# Fitting an antibody to the surface of PqqD

A tyrosine flanked by glutamates, at the end of a helix, is the landmark of this site on coenzyme PQQ synthesis protein D (PqqD) from Couchioplanes caeruleus. Our binder is an antibody Fv. Every structure here is a computational prediction, and every outcome is calculated from the modelled interface rather than measured.

Target: MYPTSVPTALLDVRVRRIGGDFLLSRADRSYSLSDSAAFIWQQIDGRRDATEIAHRLAAEYEVATDAALADTLGVLHELTGLGLLGHAETQTGTGA

Starting Fv: VH: QVQLQQSGAEVKKPGESLKISCKGSGYNFTKHSIGWVRQMPGKGLEWMGIIYPRRSETRYSPSFQGQVTISADKSISTAYMQWSSLKASDTAMYYCARGGPPLGVSPESRFQVRLDIWGQGTMVTVSS VL: DIQMTQSPSTLSASVGDRVTITCRASQSISNYLAWYQQKPGKAPKLLIYQASTLQSGVPSRFSGSESGTEFTLTISSLQPDDFATYYCQQYYSLPWTFGQGTKLEIK

The predicted pose of the binder on its target:
């Protein structure tokens, strides 16, 4: 993930709220999210890039923008590694 | 402006009770944990415990379990530390600090947080 | 519990020196390592988290690195304002633990 990457939720990810917990399910796997990861997930709309999501995190958590960007990229990286985010558009940023 | 304002210095006698406070401002109090750190005179930093105010979830260092009570009042954005019976060995500086956003995606990571904003400290002196 | 062993306990250096402080964890903590600076009579201040990420507003002469369970804080060119005590802290698992501190004295 780069600051200009645009994450997208995979179409088969199901979102639930159970007992105040935020859960993502895909296939037979379920993931209960931390509060900050849940917030970042809720900002993903297939149009916002990581920088815009980070600005929203900074406002929500009252942290500096550069810290929020580092935090957002880390969370997006982990969600991609769990197979919950679309990955293909990040490859188009590697050309010269 | 994100700030943690701690209650003023305390001079107490052994056996007395005490409740000190840590008021958060400039941010959403329920989105962040509050950790408590002791520093005895001339010594290093010791973690005492942490509270996540959204669900009043607390964890204590084994060294402090049963010796203090950590609590929070979300309606006034304030965390507390409380002793039922102070000892002379409780003489120390007590800091509260805000946990930054958890960097892990799982709920288990909610306590894997950096302490990004610190209160000014509350000096507690316990002597006869 | 995870023990954090900090070295040296005291370090004397001159303005302009490159200074390195080391912290070793008794087991893997991934990169869940923070560095704090504390000046006399003041609260600690976060310098670095996730082993190498600089906190907002911290001067770029501060850097952190890791190799296995060994973590280093480096000040590339020591300034008078850097006189302080430095603590590492693991936040990988509870109970959180701090190193015993390194007092940096300016000659």
């Amino acid at each position: 993930m780069y600051p200009t990457s645009v994450p997208t939720a995979l179409l088969d990810v199901r979102v639930r709220r159970i007992g105040g917990d935020f859960l993502l399910s895909r296939a037979d796997r379920s993931y209960s999210l931390s509060d900050s990861a849940a917030f970042i997930w809720q900002q993903i709309d297939g149009r916002r890039d990581a920088t815009e999501i980070a600005h929203r995190l900074a406002a929500e958590y009252e942290v500096a923008t550069d810290a929020a960007l580092a935090d957002t990229l880390g969370v997006l990286h982990e969600l991609t590694g769990l197979g919950l985010l679309g990955h293909a558009e990040t490859q188009t940023g590697t050309g010269a | 402006q994100v700030q943690l304002q701690q209650s003023g210095a305390e001079v107490k006698k052994p056996g007395e009770s005490l409740k000190i406070s840590c008021k958060g401002s400039g941010y959403n109090f329920t989105k962040h944990s509050i950790g408590w750190v002791r520093q005895m005179p001339g010594k290093g930093l010791e973690w005492m415990g942490i509270i996540y105010p959204r669900r009043s979830e607390t964890r204590y260092s084994p060294s402090f379990q049963g010796q203090v009570t950590i609590s929070a009042d979300k309606s006034i954005s304030t965390a507390y530390m409380q002793w039922s019976s102070l000892k002379a060995s409780d003489t120390a500086m007590y800091y509260c600090a805000r946990g930054g956003p958890p960097l892990g995606v799982s709920p288990e990571s909610r306590f894997q947080v950096r302490l990004d904003i610190w209160g000014q400290g509350t000096m507690v002196t316990v002597s006869s | 519990d995870i023990q954090m062993t900090q070295s040296p306990s005291t370090l004397s250096a001159s303005v302009g020196d490159r200074v390195t402080i080391t912290c070793r964890a008794s087991q893997s903590i991934s990169n869940y390592l923070a560095w704090y600076q504390q000046k006399p009579g003041k609260a600690p201040k976060l310098l670095i988290y996730q082993a190498s990420t600089l906190q907002s507003g911290v001067p770029s002469r501060f850097s952190g690195s890791e190799s296995g369970t060994e973590f280093t804080l480096t000040i590339s060119s020591l300034q008078p304002d850097d006189f302080a005590t430095y603590y590492c802290q693991q936040y990988y698992s509870l109970p959180w633990t701090f190193g015993q501190g390194t007092k940096l004295e300016i000659k």

HC and LC mark the antibody's heavy and light chains, and unprefixed residues belong to the target. Numbering runs sequentially along each chain, with no antibody scheme applied.

At the start, that tyrosine, Y61, lies against HC K31, HC H32 and HC P101. In CDR-H2, HC R54 and HC R55 pair with D35 and D21. CDR-H3 hydrogen-bonds through its backbone to S34 and S36, setting HC L103 against D71 and HC V105 among A37, V75, E78 and L79. LC S56 hydrogen-bonds to D66. Each step modifies the working design, the best so far, and is compared with it.

## Step 1: HC L103H and V105Y

Should HC L103H and V105Y be made, predicted recognition stays about the same. The histidine keeps D71, reaches V75 and adds a backbone hydrogen bond to S34. The tyrosine gives up valine's bond to S34 and its packing on A37, V75 and L79, lying instead against Y31, E78 and L82. Gains and losses may cancel, and the starting design stays.

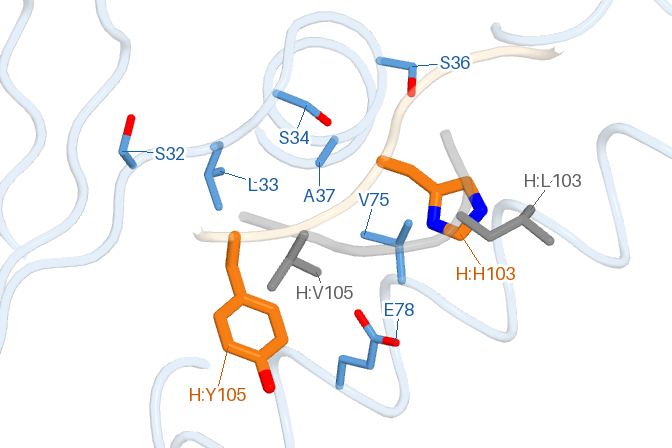
HC V105Y and L103H near S34, V75 and E78, with old side chains gray, new ones orange and target residues blue. Each close-up shows one of several predicted models, with close polar atoms joined by dashes; the text follows the consensus of the predictions, so the two can differ.

## Step 2: HC K31R and L103F

What HC K31R and L103F do to predicted binding is improve it. Arginine preserves lysine's salt bridge to E60 and its packing on E60 and Y61, while phenylalanine rests on D71 as leucine did. Nearby, HC V105 gains a backbone hydrogen bond to S34. Such similar contacts do not reveal which substitution helps; both are carried forward.

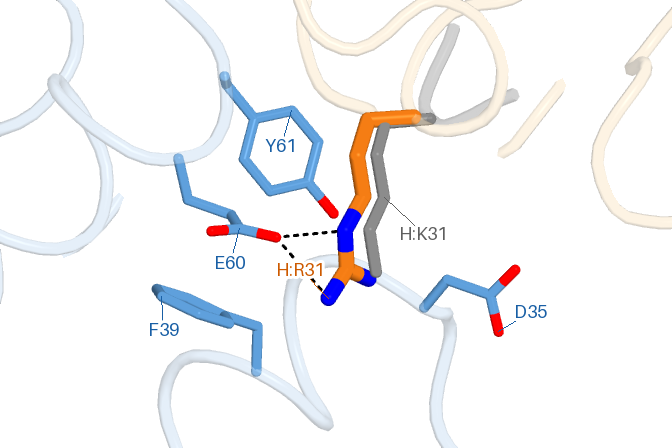
HC K31R with D35, F39, E60 and Y61.

## Step 3: HC R31W and P101I

Modelled affinity after HC R31W and P101I turns out lower. Both side chains touch more of the target, tryptophan adding D35 and isoleucine adding L57 and D71. However, the E60 salt bridge goes, as do packing on E62 and the hydrogen bond from HC R98 to the Y61 backbone. Extra nonpolar bulk seems a poor exchange on this acidic surface, and neither substitution is kept.

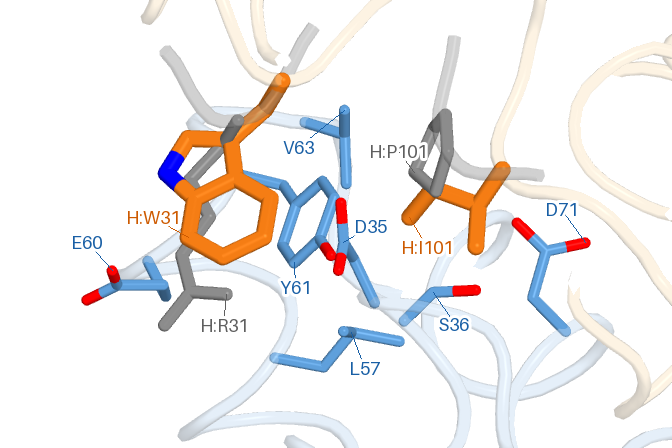
HC R31W and P101I among D35, L57, E60, Y61 and D71.

## Step 4: HC Y52F and P101F

For HC Y52F and P101F, computed binding deteriorates sharply relative to the working design. Without its hydroxyl, HC residue 52 loses hold of D35. HC F101 reaches S36, L57 and D71, but its neighbours HC P102 and HC G104 lose their backbone bonds to S36 and S34, perhaps because the ring displaces the loop. Either substitution could be responsible, and both are dropped.

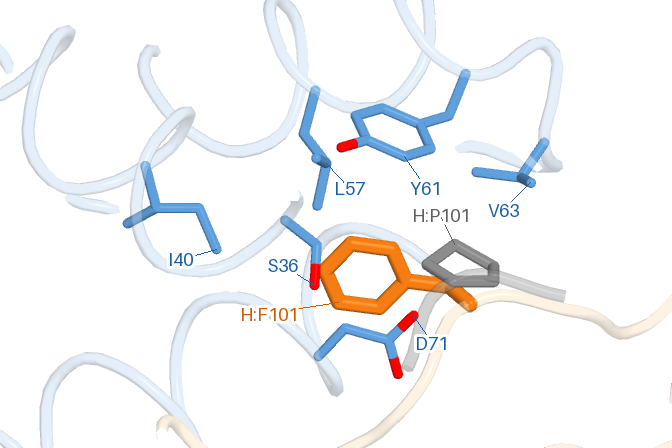
HC P101F with S36, L57, Y61 and D71.

## Step 5: HC G104L

The HC G104L substitution severely compromises predicted affinity. Glycine bonds through its backbone to S34, whereas the leucine variant cannot be placed reliably, so its contacts tell us little. Plausibly the loop needs glycine's small size or unusual backbone freedom here. Glycine stays.

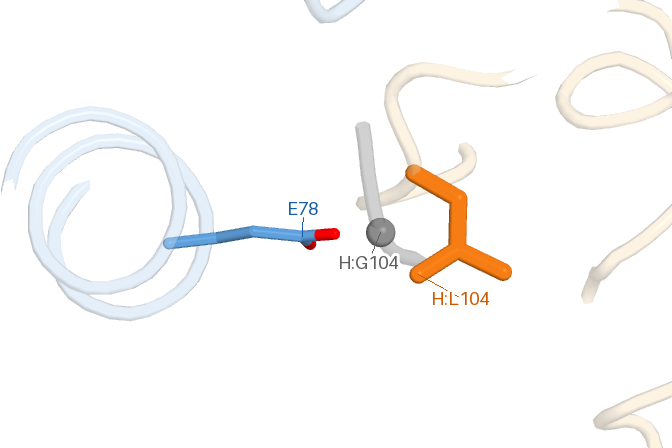
HC G104L with E78.

## Step 6: HC V105L and S106T

When introduced together, HC V105L and S106T improve modelled binding. Leucine retains the backbone bonds to S34 and the packing on E78 and L79, trading V75 for L33; threonine only grazes S32 through S34. HC P102 now meets Y61, and HC F103 reaches S36 and L57, although HC R98 loses its bonds to the Y61 and E62 backbone. The loop appears better seated overall, and the pair joins the working design.

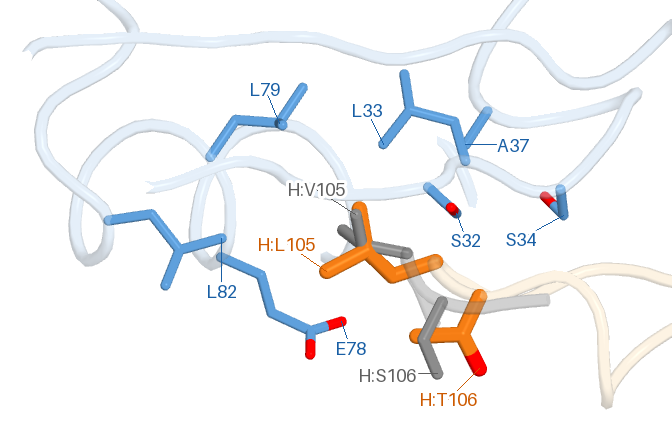
HC V105L and S106T beside L33, S34, E78 and L79.

## Step 7: HC R55P

Should HC R55P be made, recognition is expected to deteriorate. Arginine hydrogen-bonds to the G20 backbone and forms salt bridges with D21 and D35; proline, with no charge or donor, makes no lasting contact. HC R54 also stops packing on D35. A new bridge from HC R31 to D35 apparently cannot compensate, so HC R55 remains.

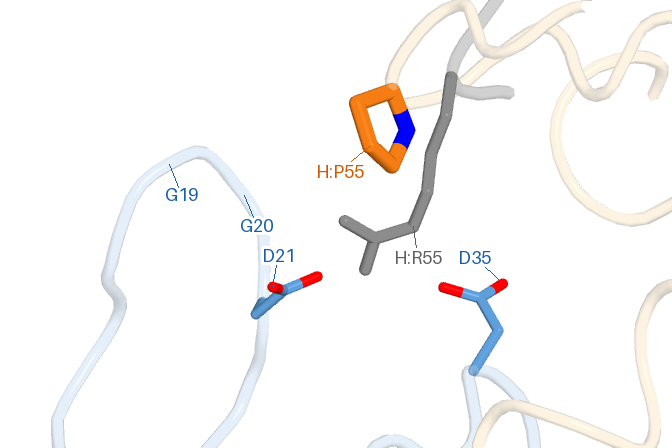
HC R55P with G20, D21 and D35.

## Step 8: HC F103Y

What HC F103Y does to predicted binding is reduce it greatly. By now the phenylalanine nestles among S36, L57, Y61, V63 and D71, and tyrosine keeps only D71. Hydrogen bonds from HC R31 to Y61 and HC G104 to D71 also vanish. The added hydroxyl probably finds neither room nor a good partner in this partly hydrophobic recess. Phenylalanine is retained.

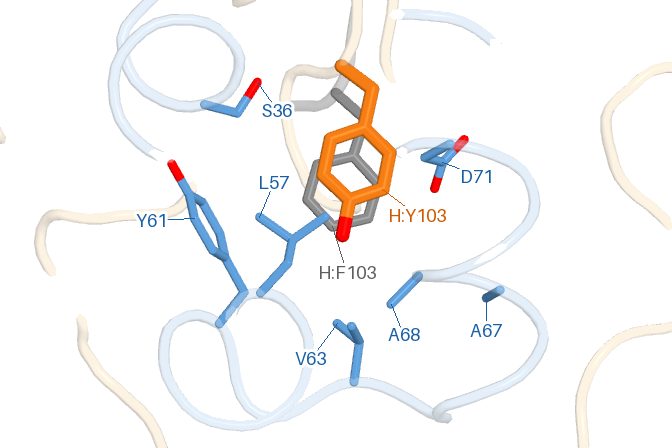
HC F103Y among S36, L57, Y61, V63 and D71.

## Step 9: HC F103K and L105M

Computed affinity following HC F103K and L105M comes out far lower. Methionine keeps the main-chain pairing with S34 and adds A37 and L82, but lysine abandons the ring's packing and merely brushes D71. HC P102 also leaves Y61. Losing the ring is the likelier cause, though this step cannot separate the two. Neither is kept.

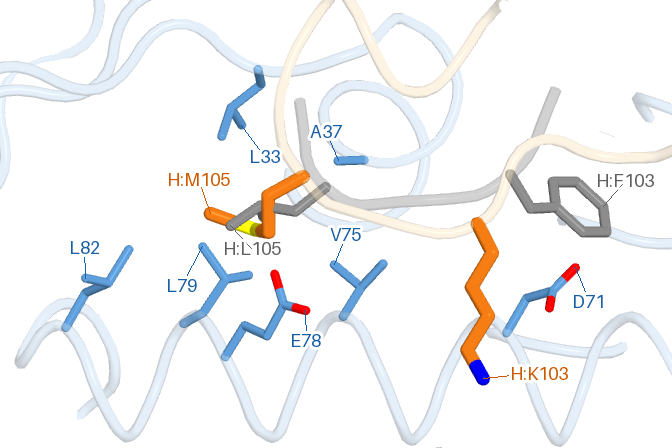
HC L105M and F103K with L33, D71, E78, L79 and L82.

## Step 10: HC G26S and L105Y

With HC G26S and L105Y, predicted binding falls far below that of the working design. HC residue 26 only skims E62 either way. Tyrosine leaves L33, E78 and L79 for Y31 and L82, its backbone pairs with S32 instead of S34, and HC F103 comes off Y61 and V63. Tyrosine was tolerated in step 1, but with different neighbours and against valine; here it may have a better fit to spoil. Both substitutions are discarded.

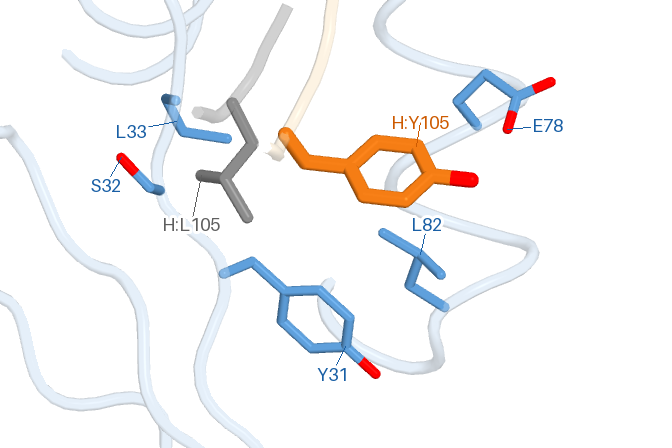
HC L105Y near Y31, S32 and L82, with the old binder laid onto the new pose.

## Step 11: HC P102V and G104Y

The HC P102V and G104Y pair badly compromises modelled affinity. Valine keeps the backbone bond to S36 and adds S34 but loses Y61. Tyrosine lies on L33 and S34, still bonding to S34 but no longer to D71. The pose shifts, and HC F103 slides from Y61 and V63 toward I40 and V75. The new contacts seem to come at the cost of the loop's seating, and the working design stands.

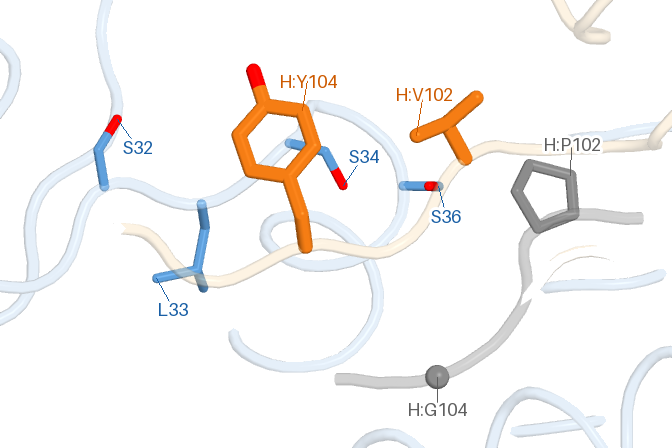
HC G104Y and P102V by L33, S34 and S36, with the old binder superposed on the new pose.

## Step 12: HC R54Y and P102A

When brought into this binder, HC R54Y and P102A strongly impair predicted binding. Tyrosine forfeits arginine's salt bridge and packing with D35. Alanine bonds through its backbone to S34 and S36 but loses Y61, and HC F103 again drifts toward I40 and V75. Lost charge pairing and a looser loop could both contribute, and neither substitution goes forward.

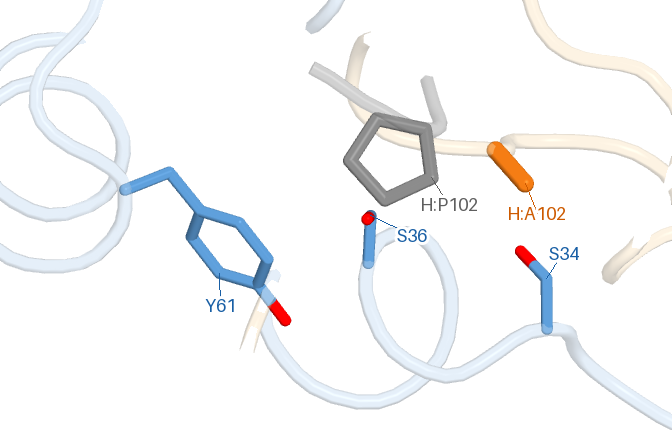
HC P102A with S34, S36 and Y61.

## Step 13: HC H32F

Should HC H32F be made, recognition is predicted to improve. Histidine's hydrogen bond to the Y61 backbone gives way to phenylalanine packing against Y61, while HC Y27 loses touch with E62. A nonpolar ring is cheaper to strip of water and presumably suits this spot better than the polar bond did. The working design takes it up.

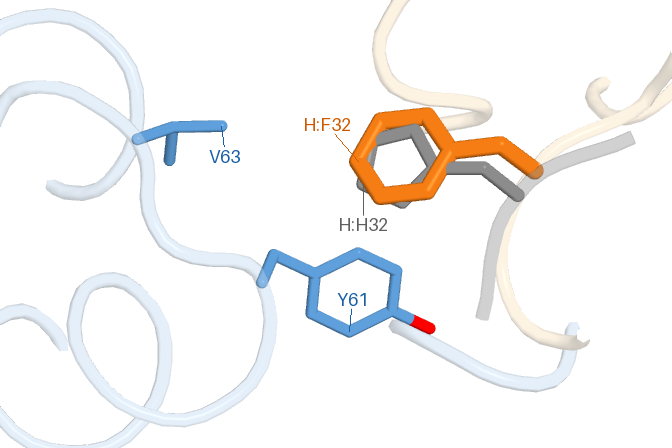
HC H32F beside Y61 and V63.

## Step 14: HC P102L

What HC P102L does to computed binding is weaken it greatly. The backbone bond to S36 survives, but the packing on Y61 does not. HC R31 loses its packing on E60 and its bond to Y61, and HC G104 releases D71. Valine, alanine and now leucine all miss Y61, suggesting that proline's compact, rigid ring is what fits. Proline stays.

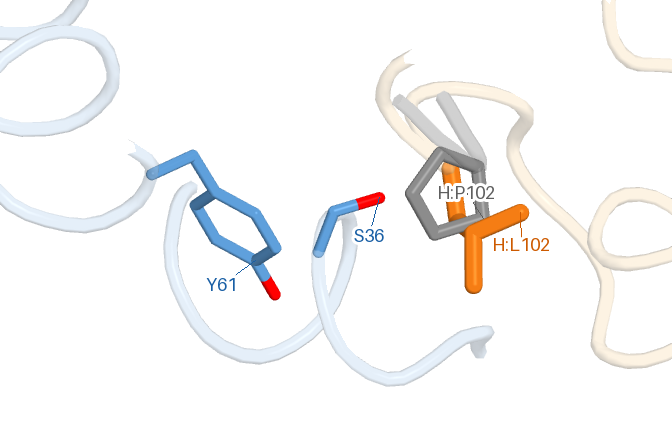
HC P102L with S36 and Y61.

## Step 15: HC R54S and G100T

Predicted affinity after HC R54S and G100T turns out lower. Serine loses D35, and HC residue 100 has no stable target contact before or after. The pose moves, HC F32 exchanges Y61 for V63, and HC Y52 loses its bond to D35. The missing arginine is a plausible cause, but threonine could also reshape CDR-H3. Both are left behind.

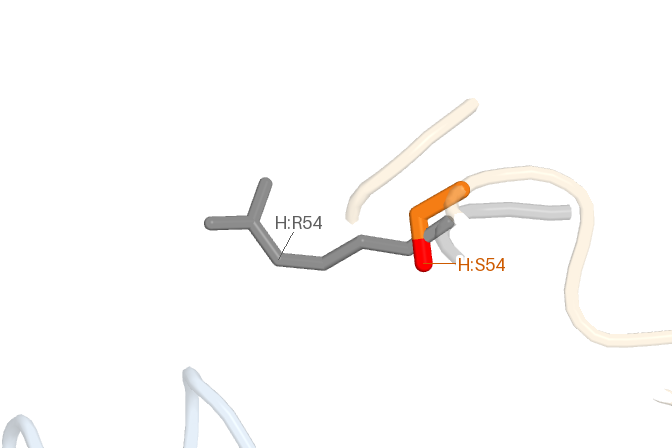
HC R54S, with the old binder laid onto the new pose and no target residue near enough to draw.

## The design with HC K31R, H32F, L103F, V105L and S106T

The best design combines steps 2, 6 and 13. It is predicted to bind far better than the start, and its interface is modelled with confidence.

Final Fv: VH: QVQLQQSGAEVKKPGESLKISCKGSGYNFTRFSIGWVRQMPGKGLEWMGIIYPRRSETRYSPSFQGQVTISADKSISTAYMQWSSLKASDTAMYYCARGGPPFGLTPESRFQVRLDIWGQGTMVTVSS VL: DIQMTQSPSTLSASVGDRVTITCRASQSISNYLAWYQQKPGKAPKLLIYQASTLQSGVPSRFSGSESGTEFTLTISSLQPDDFATYYCQQYYSLPWTFGQGTKLEIK

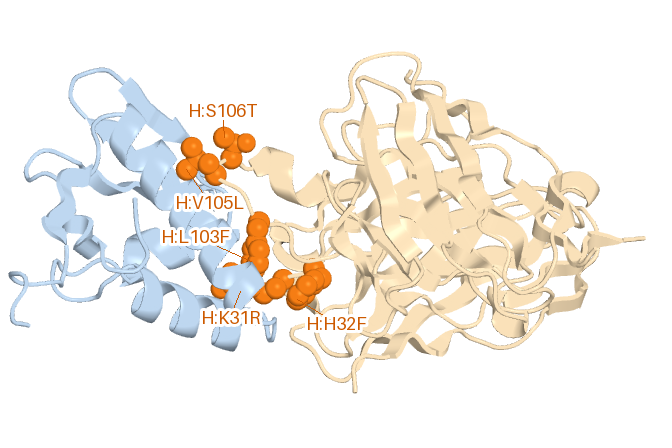
The whole final complex, with the target pale blue, the binder pale orange and side chains that differ from the start as orange spheres.

## What PqqD asks of a binder

The predictions favor close nonpolar packing around Y61: phenylalanine at HC 32, proline at HC 102, and phenylalanine at HC 103, which also covers L57, V63 and D71. They favor a CDR-H3 backbone bonded to S34 and S36, with glycine at HC 104 and leucine at HC 105 against L33, E78 and L79, though that leucine's benefit is seen only alongside HC T106.

Around this core, the target's acids are best matched by positive charges and hydrogen-bond donors: arginine at HC 31 for E60, and tyrosine at HC 52 with arginines at HC 54 and HC 55 for D35. Of these, only HC 55 is tested alone.

The models argue most directly against a hydroxyl on the HC 103 ring, leucine at HC 102 or HC 104, and proline at HC 55. Paired substitutions also caution against lysine at HC 103, bulk at HC 101 and tyrosine in place of HC L105. Extra contacts are not expected to pay when they unseat the loop or cost a salt bridge.